# Designing a minibinder for a GIY-YIG domain protein

The binder covers a surface where strands, helices and loops meet, with methionines and tyrosines lying among charged side chains. This surface belongs to a GIY-YIG domain-containing protein from Candidatus Curtissbacteria bacterium RIFOXYA1_FULL_41_14. All structures and binding changes here are computed predictions, unconfirmed by measurement.

Target sequence: MYHFYILRCSDNSFYCGMTTDIDKRLKEHNSNSSRGAKYLRGKTPVSIVYTEKYLDIKSAMNRELQVKKWTRAKKEALIKGELELLKKL

Starting binder, 71 residues: MEEKIEKIFSFIKEEEEYEEAKDEIIEFRKENNISKKEFEKIIMGVYEKAEGIPGGYEKAIKIFLEVLSRQ

Computed backbone of the complex, before any changes:
């Protein structure tokens, strides 16, 4: 089971990632250790604001690549579940 | 095992190096008789370490998508 996720950072930016264990990965990101993403240092604490589940790794990777390129407006629409608005954006 | 794949990613600077990296990762899996499930676990470990390196994140995904498609 693979999870695509979106984090809200302390500077109010969004960060997209994927993992096999959401709870473990969130703890790693919020720790002061090298196990969390280097990009997120200085932007912690972070919180999960959106997740999607995938059975296969390629689907999760493709989703991350797609959403990472989206505008903030599109990401916000996805997070809020405003799927009709997302289609128009 | 992760360490070898990580070293391959650390030296990629140009798109032509992507093909060499893919071939080396595929050869590494064959040489060690790594199962599909084990390989995916290794890929996830390398991906998570590549997170936060400028540019390394997108490179990792593109390379892994190609490598996983060749299984």
């Amino acid at each position: 089971m693979y999870h695509f996720y979106i984090l809200r950072c302390s500077d109010n930016s969004f960060y997209c990632g994927m993992t096999t264990d959401i709870d473990k990965r969130l703890k790693e990101h919020n720790s002061n250790s090298s196990r969390g993403a280097k990009y997120l240092r200085g932007k912690t604490p972070v919180s999960i604001v959106y997740t999607e589940k995938y059975l296969d790794i390629k689907s999760a990777m493709n989703r991350e690549l797609q959403v990472k390129k989206w505008t903030r407006a599109k990401k916000e629409a996805l997070i809020k579940g405003e799927l009709e608005l997302l289609k128009k954006l | 095992m992760e360490e070898k794949i990580e070293k391959i990613f650390s030296f990629i600077k140009e798109e032509e190096e992507y093909e060499e990296a893919k071939d080396e990762i595929i050869e590494f899996r064959k040489e060690n008789n790594i199962s599909k499930k084990e390989f995916e676990k290794i890929i996830m470990g390398v991906y998570e370490k590549a997170e936060g390196i400028p540019g390394g994140y997108e490179k990792a995904i593109k390379i892994f998508l190609e490598v996983l498609s060749r299984q």

Each step mutates the current lead, the best design so far, and is judged against it. Mutated residues always belong to the binder, which meets the target mainly through its third and fourth helices.

## Step 1: asparagine in place of Ile61

Ile61, in the fourth helix, packs against the target's Met61, Glu64 and Leu65. How would you rate this mutation?

Result: Harmful to predicted binding, and the starting design stays. No reliable pose emerges. A small polar amide probably suits this largely greasy patch poorly.

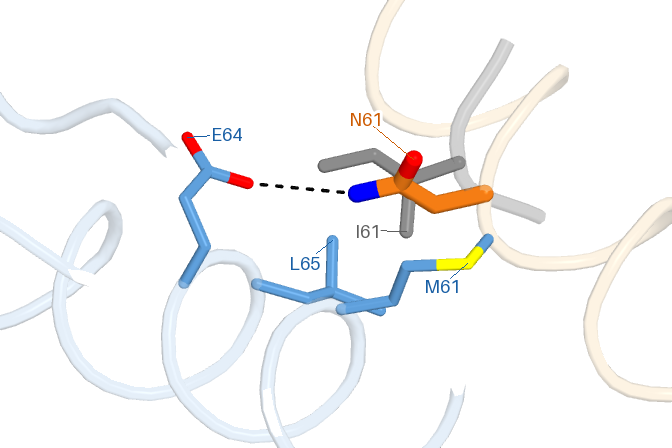
Asparagine (orange) in place of Ile61 (gray), with the target's Met61, Glu64 and Leu65 (blue). The close-ups each come from a single predicted structure, whose polar contacts are dashed; a bond that most other predictions lack is treated as absent in the text.

## Step 2: phenylalanine in place of Glu40, valine in place of Leu68, asparagine in place of Ser69

Glu40 hydrogen-bonds to the target's Tyr2 and rests on its Ile57. Leu68 lies against the target's Ile57 and Lys58, and Ser69 grazes that lysine. How does predicted affinity change?

Result: It falls sharply. The model cannot place the binder with confidence, so blame cannot be divided among the mutations.

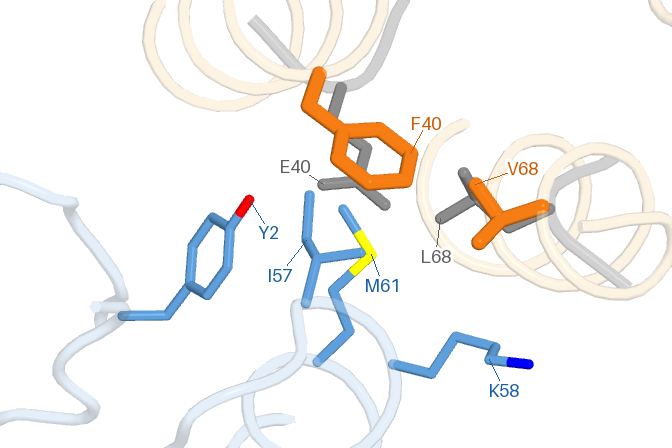
Phenylalanine in place of Glu40 and valine in place of Leu68, with the target's Tyr2, Ile57 and Lys58.

## Step 3: glutamate in place of Lys37

Lys37, in the third helix, has no lasting contact with the target. Is reversing its charge likely to strengthen binding?

Result: Yes, the prediction improves, and this variant becomes the current lead. Glu37 makes no steady contact either. Elsewhere, the binder's Ile43 meets the target's Ile57 and its Glu51 meets the target's Ala37, while its Glu48 loses a backbone hydrogen bond and its Glu58 some packing. Long-range attraction to this lysine-rich surface may explain the gain.

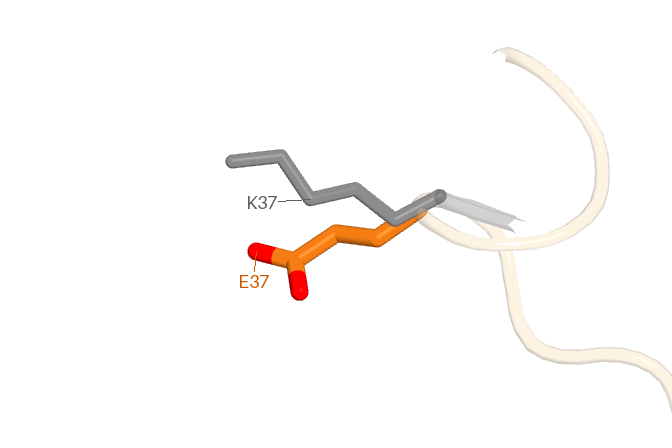
Glutamate in place of Lys37, with no target residue close enough to draw.

## Step 4: tryptophan in place of Tyr47

Tyr47, in the third helix, packs on the target's Met18 and Glu64, hydrogen-bonding to the backbone of the former and to the latter. Would tryptophan tighten the grip?

Result: No, the modelled grip weakens. Tryptophan keeps those packing partners and the Glu64 bond, and even reaches the target's Met61, but loses the backbone bond. Tyrosine's well-placed hydroxyl seems to be worth more than a larger ring.

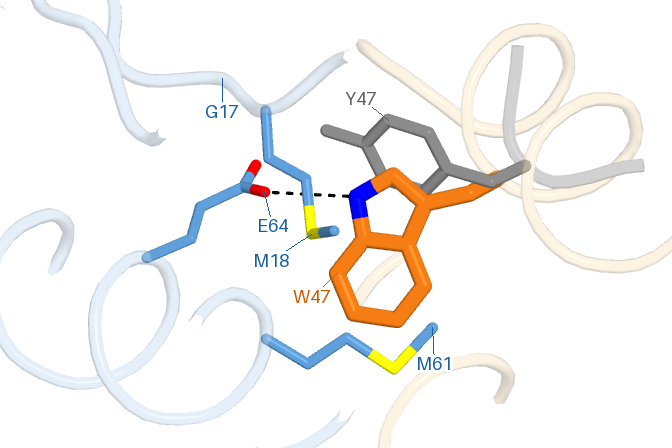
Tryptophan in place of Tyr47, with the target's Met18, Met61 and Glu64.

## Step 5: leucine in place of Glu40

Glu40 still bonds to the target's Tyr2 and touches its Ile57. A colleague thinks this variant binds more poorly than the current lead. Do the predictions agree?

Result: Yes, predicted binding is weaker. Leucine keeps the packing on Ile57 but cannot hydrogen-bond, and it removes a negative charge. This position may prefer an acidic side chain.

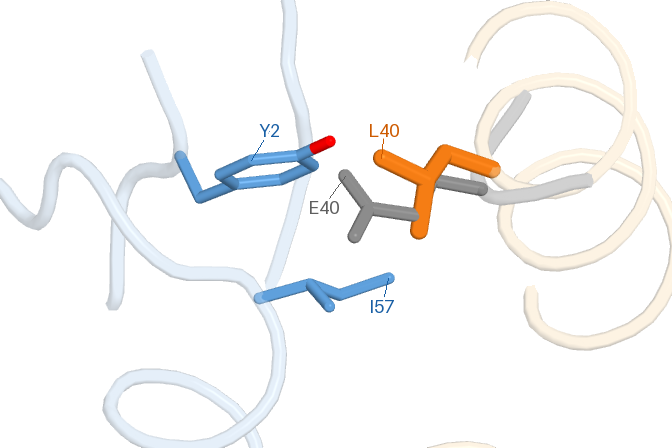
Leucine in place of Glu40, with the target's Tyr2 and Ile57.

## Step 6: alanine in place of Tyr57, valine in place of Ala60

Both sit in the fourth helix. Tyr57 leans on the target's Lys68 and hydrogen-bonds to it, while Ala60 has no steady target contact. Which bin fits: stronger, weaker or unchanged?

Result: Much stronger in the prediction, and the current lead takes both mutations. Ala57 only brushes the target's Glu64 and Lys68, and Val60 stays off the interface. The binder's Glu58 regains packing on the target's Leu65, and its Ile61 packs on the target's Glu64. Removing the ring may let the helix settle, or valine may firm up the fold.

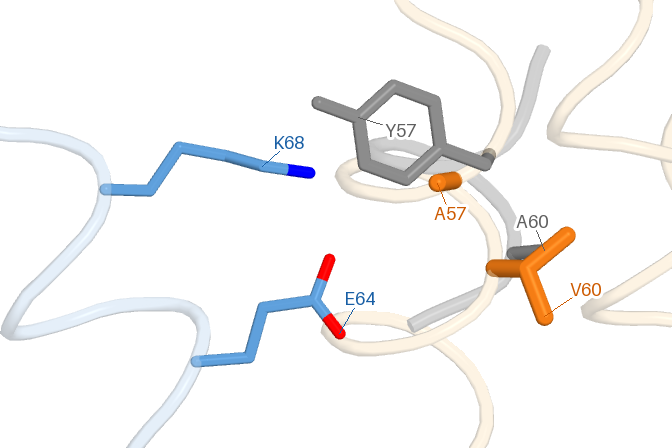
Alanine in place of Tyr57 and valine in place of Ala60, with the target's Glu64 and Lys68.

## Step 7: arginine in place of Tyr47, lysine in place of Glu48, glutamine in place of Phe64

Tyr47 bonds to the target's Met18 and Glu64. Glu48 rests on the target's Arg25, near its Glu28, and Phe64 skims its Met61. How would you rate this combination?

Result: Very harmful, by prediction. Arg47 forms a salt bridge with the target's Glu64, Lys48 forms one with its Glu28, and Gln64 packs on its Met61. However, the new positive charges sit near the target's Lys68 and Arg25, and the Met18 backbone bond disappears. Those costs may outweigh the bridges.

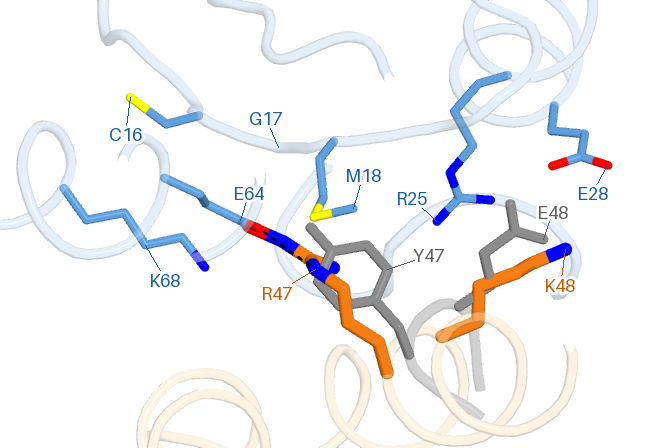
Arginine in place of Tyr47 and lysine in place of Glu48, with the target's Met18, Arg25, Glu28, Glu64 and Lys68.

## Step 8: phenylalanine in place of Met44, tyrosine in place of Ala57

Met44, in the third helix, nestles among the target's Tyr2, Met18, Thr19 and Ile57. Ala57 lightly touches the target's Glu64 and Lys68. What happens to predicted affinity?

Result: It drops steeply. Phe44 trades the target's Ile57 for its Thr20, and Tyr57 recovers its bond to the target's Lys68. A rigid ring may fit less well than flexible methionine, but the restored tyrosine could equally be responsible.

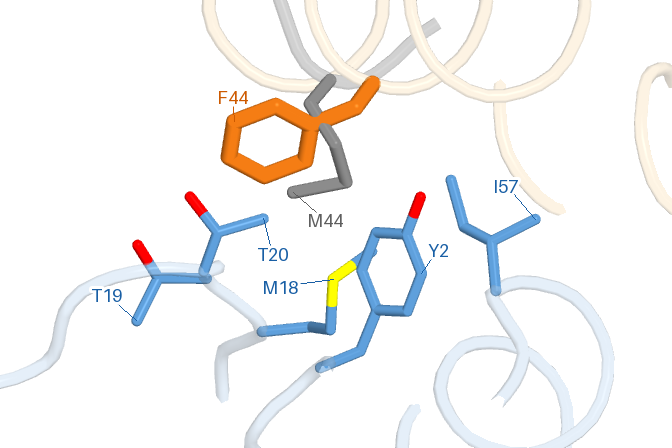
Phenylalanine in place of Met44, with the target's Tyr2, Met18, Thr19, Thr20 and Ile57.

## Step 9: lysine in place of Glu51, tyrosine in place of Phe64

Glu51, in the third helix, forms a salt bridge with the target's Arg25, hydrogen-bonds to its Tyr15, packs on its Ala37 and shares a backbone bond with its Lys38. Phe64 skims the target's Met61. Is stronger binding likely?

Result: No, predicted binding is far weaker, with no dependable pose. Lysine would plausibly repel Arg25, although the tyrosine's share is unknown.

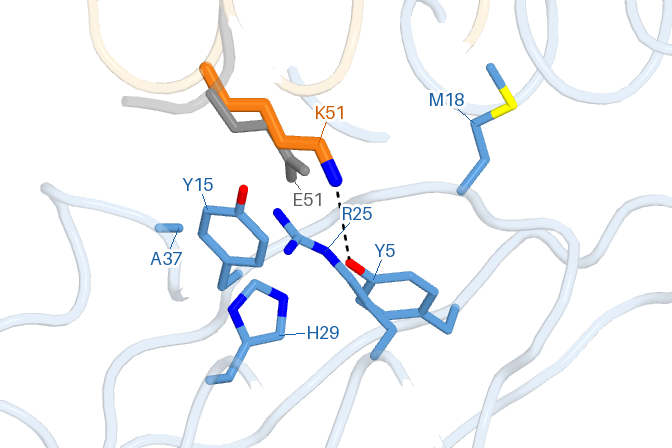
Lysine in place of Glu51, with the target's Tyr15, Arg25 and Ala37.

## Step 10: valine in place of Ile43, leucine in place of Glu51

Ile43 touches the target's Ile57, and Glu51 links its Tyr15 and Arg25. Would these mutations strengthen the grip?

Result: No, the computed grip loosens. Val43 still touches Ile57. Leu51 retains the contacts with the target's Ala37 and Lys38 but gives up Tyr15 and Arg25, which is the likelier cause.

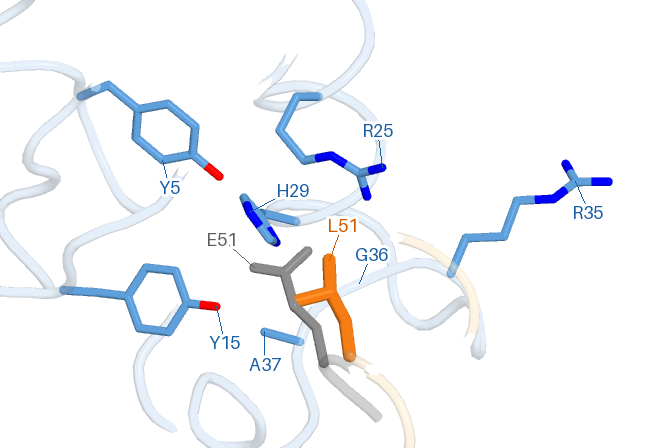
Leucine in place of Glu51, with the target's Tyr15, Arg25 and Ala37.

## Step 11: lysine in place of Glu48, glutamine in place of Glu51, aspartate in place of Glu58

Glu48 lies against the target's Arg25, Glu51 pairs with that arginine, and Glu58 packs on the target's Leu65. A colleague expects tighter binding. Is that the prediction?

Result: No, the variant is predicted to bind more poorly. Gln51 hydrogen-bonds to the target's Tyr15 and Arg25 but has no charge. Lys48 and Asp58 form salt bridges with the target's Glu28 and Lys68, respectively, yet each also sits near like charge. Losing acidic partners around Arg25 may be the main cost.

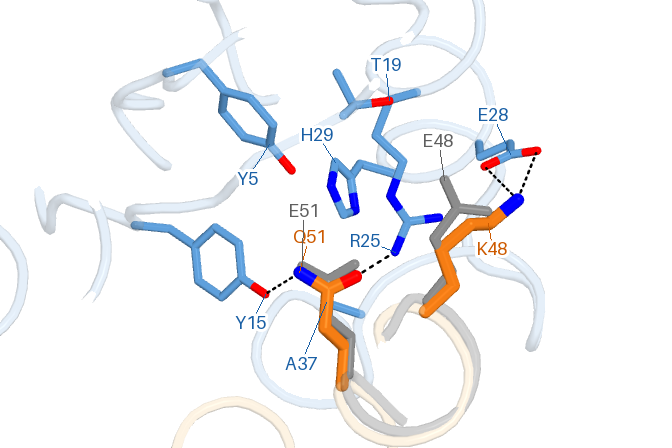
Lysine in place of Glu48 and glutamine in place of Glu51, with the target's Tyr15, Arg25 and Glu28.

## Step 12: arginine in place of Glu51, asparagine in place of Ala57, arginine in place of Leu68

Glu51 pairs with the target's Arg25, Ala57 brushes its Glu64 and Lys68, and Leu68 packs on its Lys58. Stronger, weaker or unchanged?

Result: Much weaker, as modelled. Arg51 finds the backbone of the target's Met18 but lies against the like-charged Arg25. Asn57 makes only glancing contacts, and Arg68 hardly reaches Lys58. Repulsion and lost packing may both contribute.

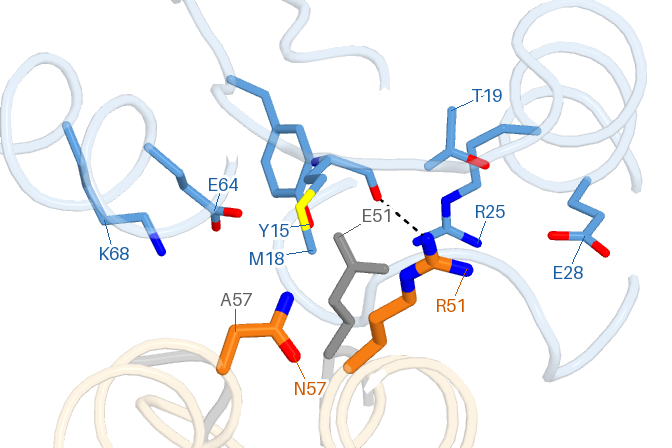
Arginine in place of Glu51 and asparagine in place of Ala57, with the target's Met18, Arg25, Glu64 and Lys68.

## Step 13: asparagine in place of Glu48, tyrosine in place of Lys62

Glu48 rests on the target's Arg25 near its Glu28, and Lys62 lies near the target's Lys69. How would you rate the pair?

Result: Harmful to predicted binding. Asn48 still packs on Arg25, Tyr62 has no steady contact, and the binder's Glu58 gains a salt bridge with the target's Lys68. With the like-charge pairings also gone, the contacts do not explain the decline.

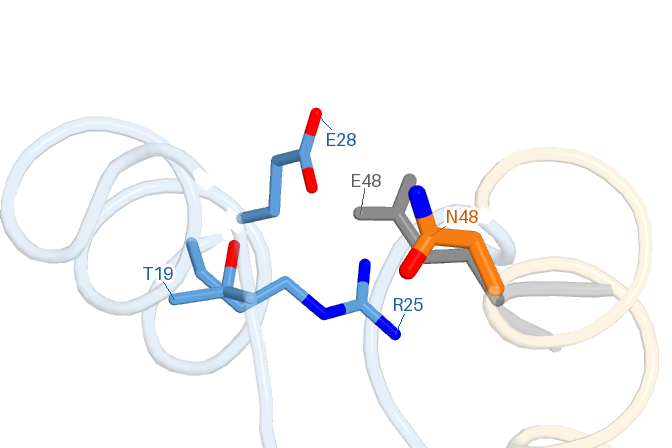
Asparagine in place of Glu48, with the target's Thr19, Arg25 and Glu28.

## Step 14: aspartate in place of Glu40

Glu40 reaches the target's Tyr2 and Ile57. How does shortening it change predicted affinity?

Result: It holds about steady, and the current lead stays. Aspartate only grazes those residues, so the hydrogen bond looks dispensable. Since leucine fared worse here, charge or polarity probably matters more.

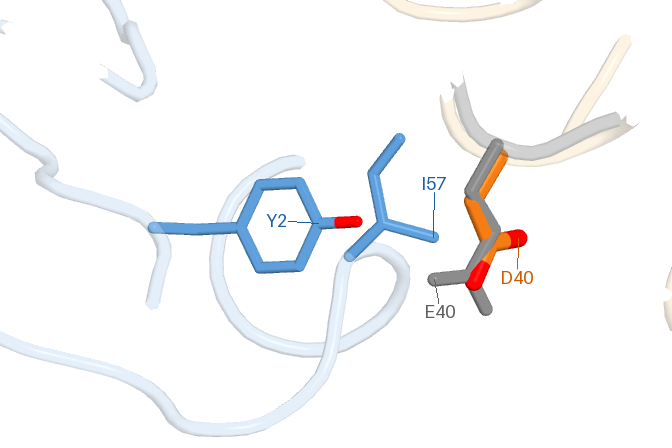
Aspartate in place of Glu40, with the target's Tyr2 and Ile57.

## Step 15: aspartate in place of Glu16, leucine in place of Ile43, tyrosine in place of Ile53

Glu16 sits in a loop without steady target contact. Ile43 packs on the target's Ile57, and Ile53, in another loop, brushes its Lys38. Is binding likely to strengthen?

Result: Yes, predicted binding improves, and all three mutations enter the current lead. Asp16 and Leu43 make no lasting contact, and Tyr53 merely brushes Lys38. The contacts neither explain the gain nor single out a mutation.

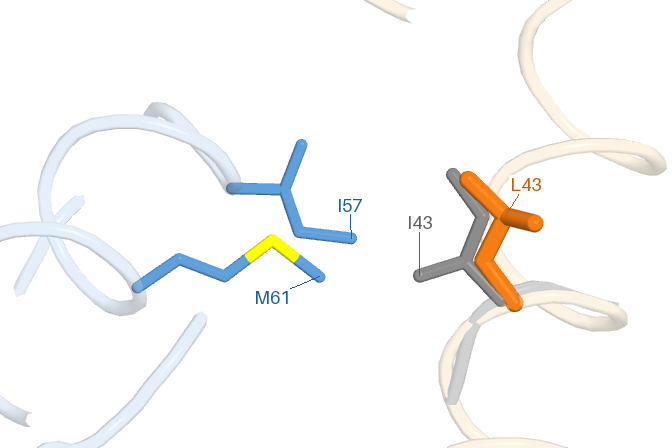
Leucine in place of Ile43, with the target's Ile57 and Met61.

## Step 16: tryptophan in place of Glu48, phenylalanine in place of Glu51

Both glutamates touch the target's Arg25, and Glu51 also bonds to its Tyr15. Would aromatic rings grip better?

Result: No, the predicted grip is far weaker. Trp48 bonds to the backbone of the target's Met18 and packs on its Thr19, while Phe51 lies against its Tyr15 and Tyr39. Neither engages Arg25, and the new packing apparently cannot compensate.

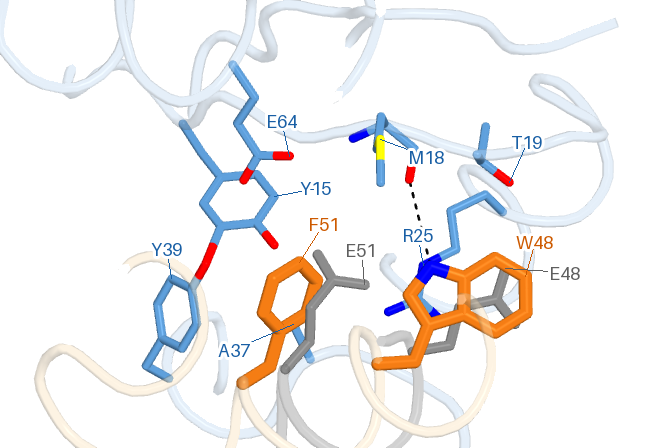
Tryptophan in place of Glu48 and phenylalanine in place of Glu51, with the target's Tyr15, Met18, Thr19, Arg25 and Tyr39.

## Step 17: asparagine in place of Tyr47

Tyr47 both packs on and bonds to the target's Met18 and Glu64. A colleague suspects this variant binds more poorly. Does the model agree?

Result: Yes, predicted binding is much poorer. Asparagine scarcely touches either residue. It is probably too short to supply the packing or the hydrogen bonds.

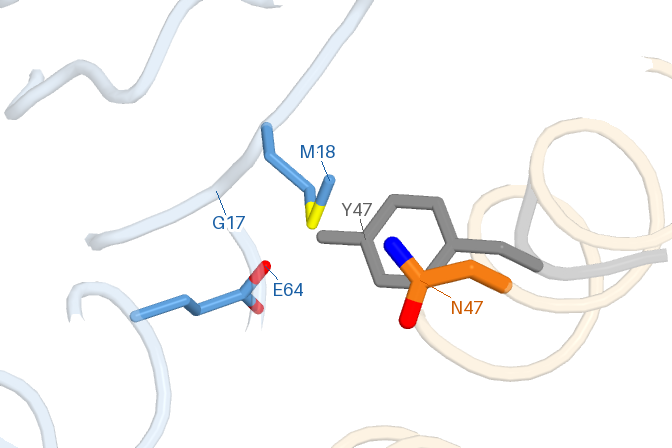
Asparagine in place of Tyr47, with the target's Gly17, Met18 and Glu64.

## Step 18: asparagine in place of Glu51

Glu51 contacts the target's Tyr15, Arg25, Ala37 and Lys38. Does this variant sort as stronger, weaker or unchanged?

Result: Far weaker in the prediction. Of those contacts, only the Tyr15 bond survives, and the binder's Pro54 also leaves the target's Lys38. This single mutation suggests that glutamate's charge and reach both matter.

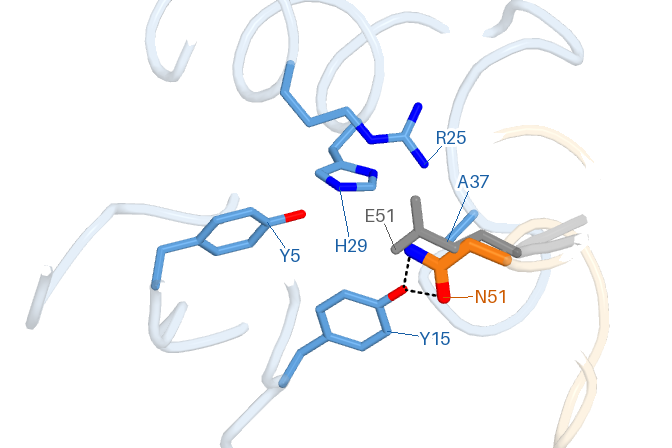
Asparagine in place of Glu51, with the target's Tyr15, Arg25 and Ala37.

## The final design

The best design comes from step 15 and carries the mutations of steps 3, 6 and 15. It is predicted to bind far better than the start, with a confidently modelled interface.

Final sequence: MEEKIEKIFSFIKEEDEYEEAKDEIIEFRKENNISKEEFEKILMGVYEKAEGYPGGAEKVIKIFLEVLSRQ

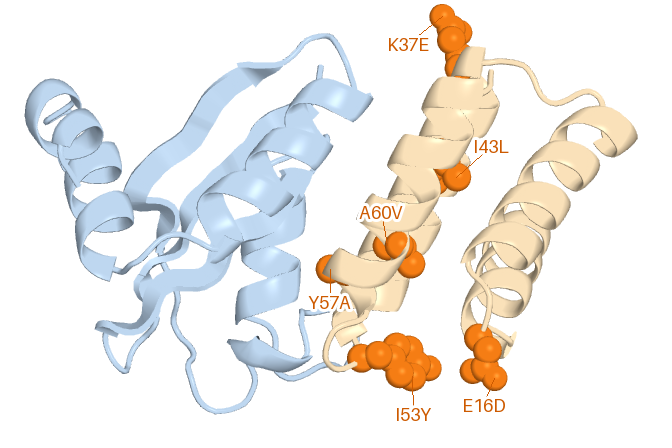
The final complex, with the target pale blue, the binder pale orange and side chains that differ from the start as orange spheres.

## What this target wants

The predictions favor glutamate at binder position 51, facing the target's Arg25 and Tyr15, and tyrosine at 47, spanning its Met18 and Glu64. Every variant that replaces either fares worse. They also favor nonpolar isoleucine at 61 against the target's Met61 and Leu65, and an acidic residue at 40. The binder's Met44, Phe64, Leu65 and Leu68 supply further hydrophobic packing, though none is tested alone.

The gains come from positions with little or no final target contact: glutamate at 37, alanine at 57 together with valine at 60, and the combined mutations at 16, 43 and 53. The predictions argue against positive charge near the target's Arg25, against small polar residues at binder positions 47, 51 and 61, and against assuming that a larger ring or an extra salt bridge will improve binding.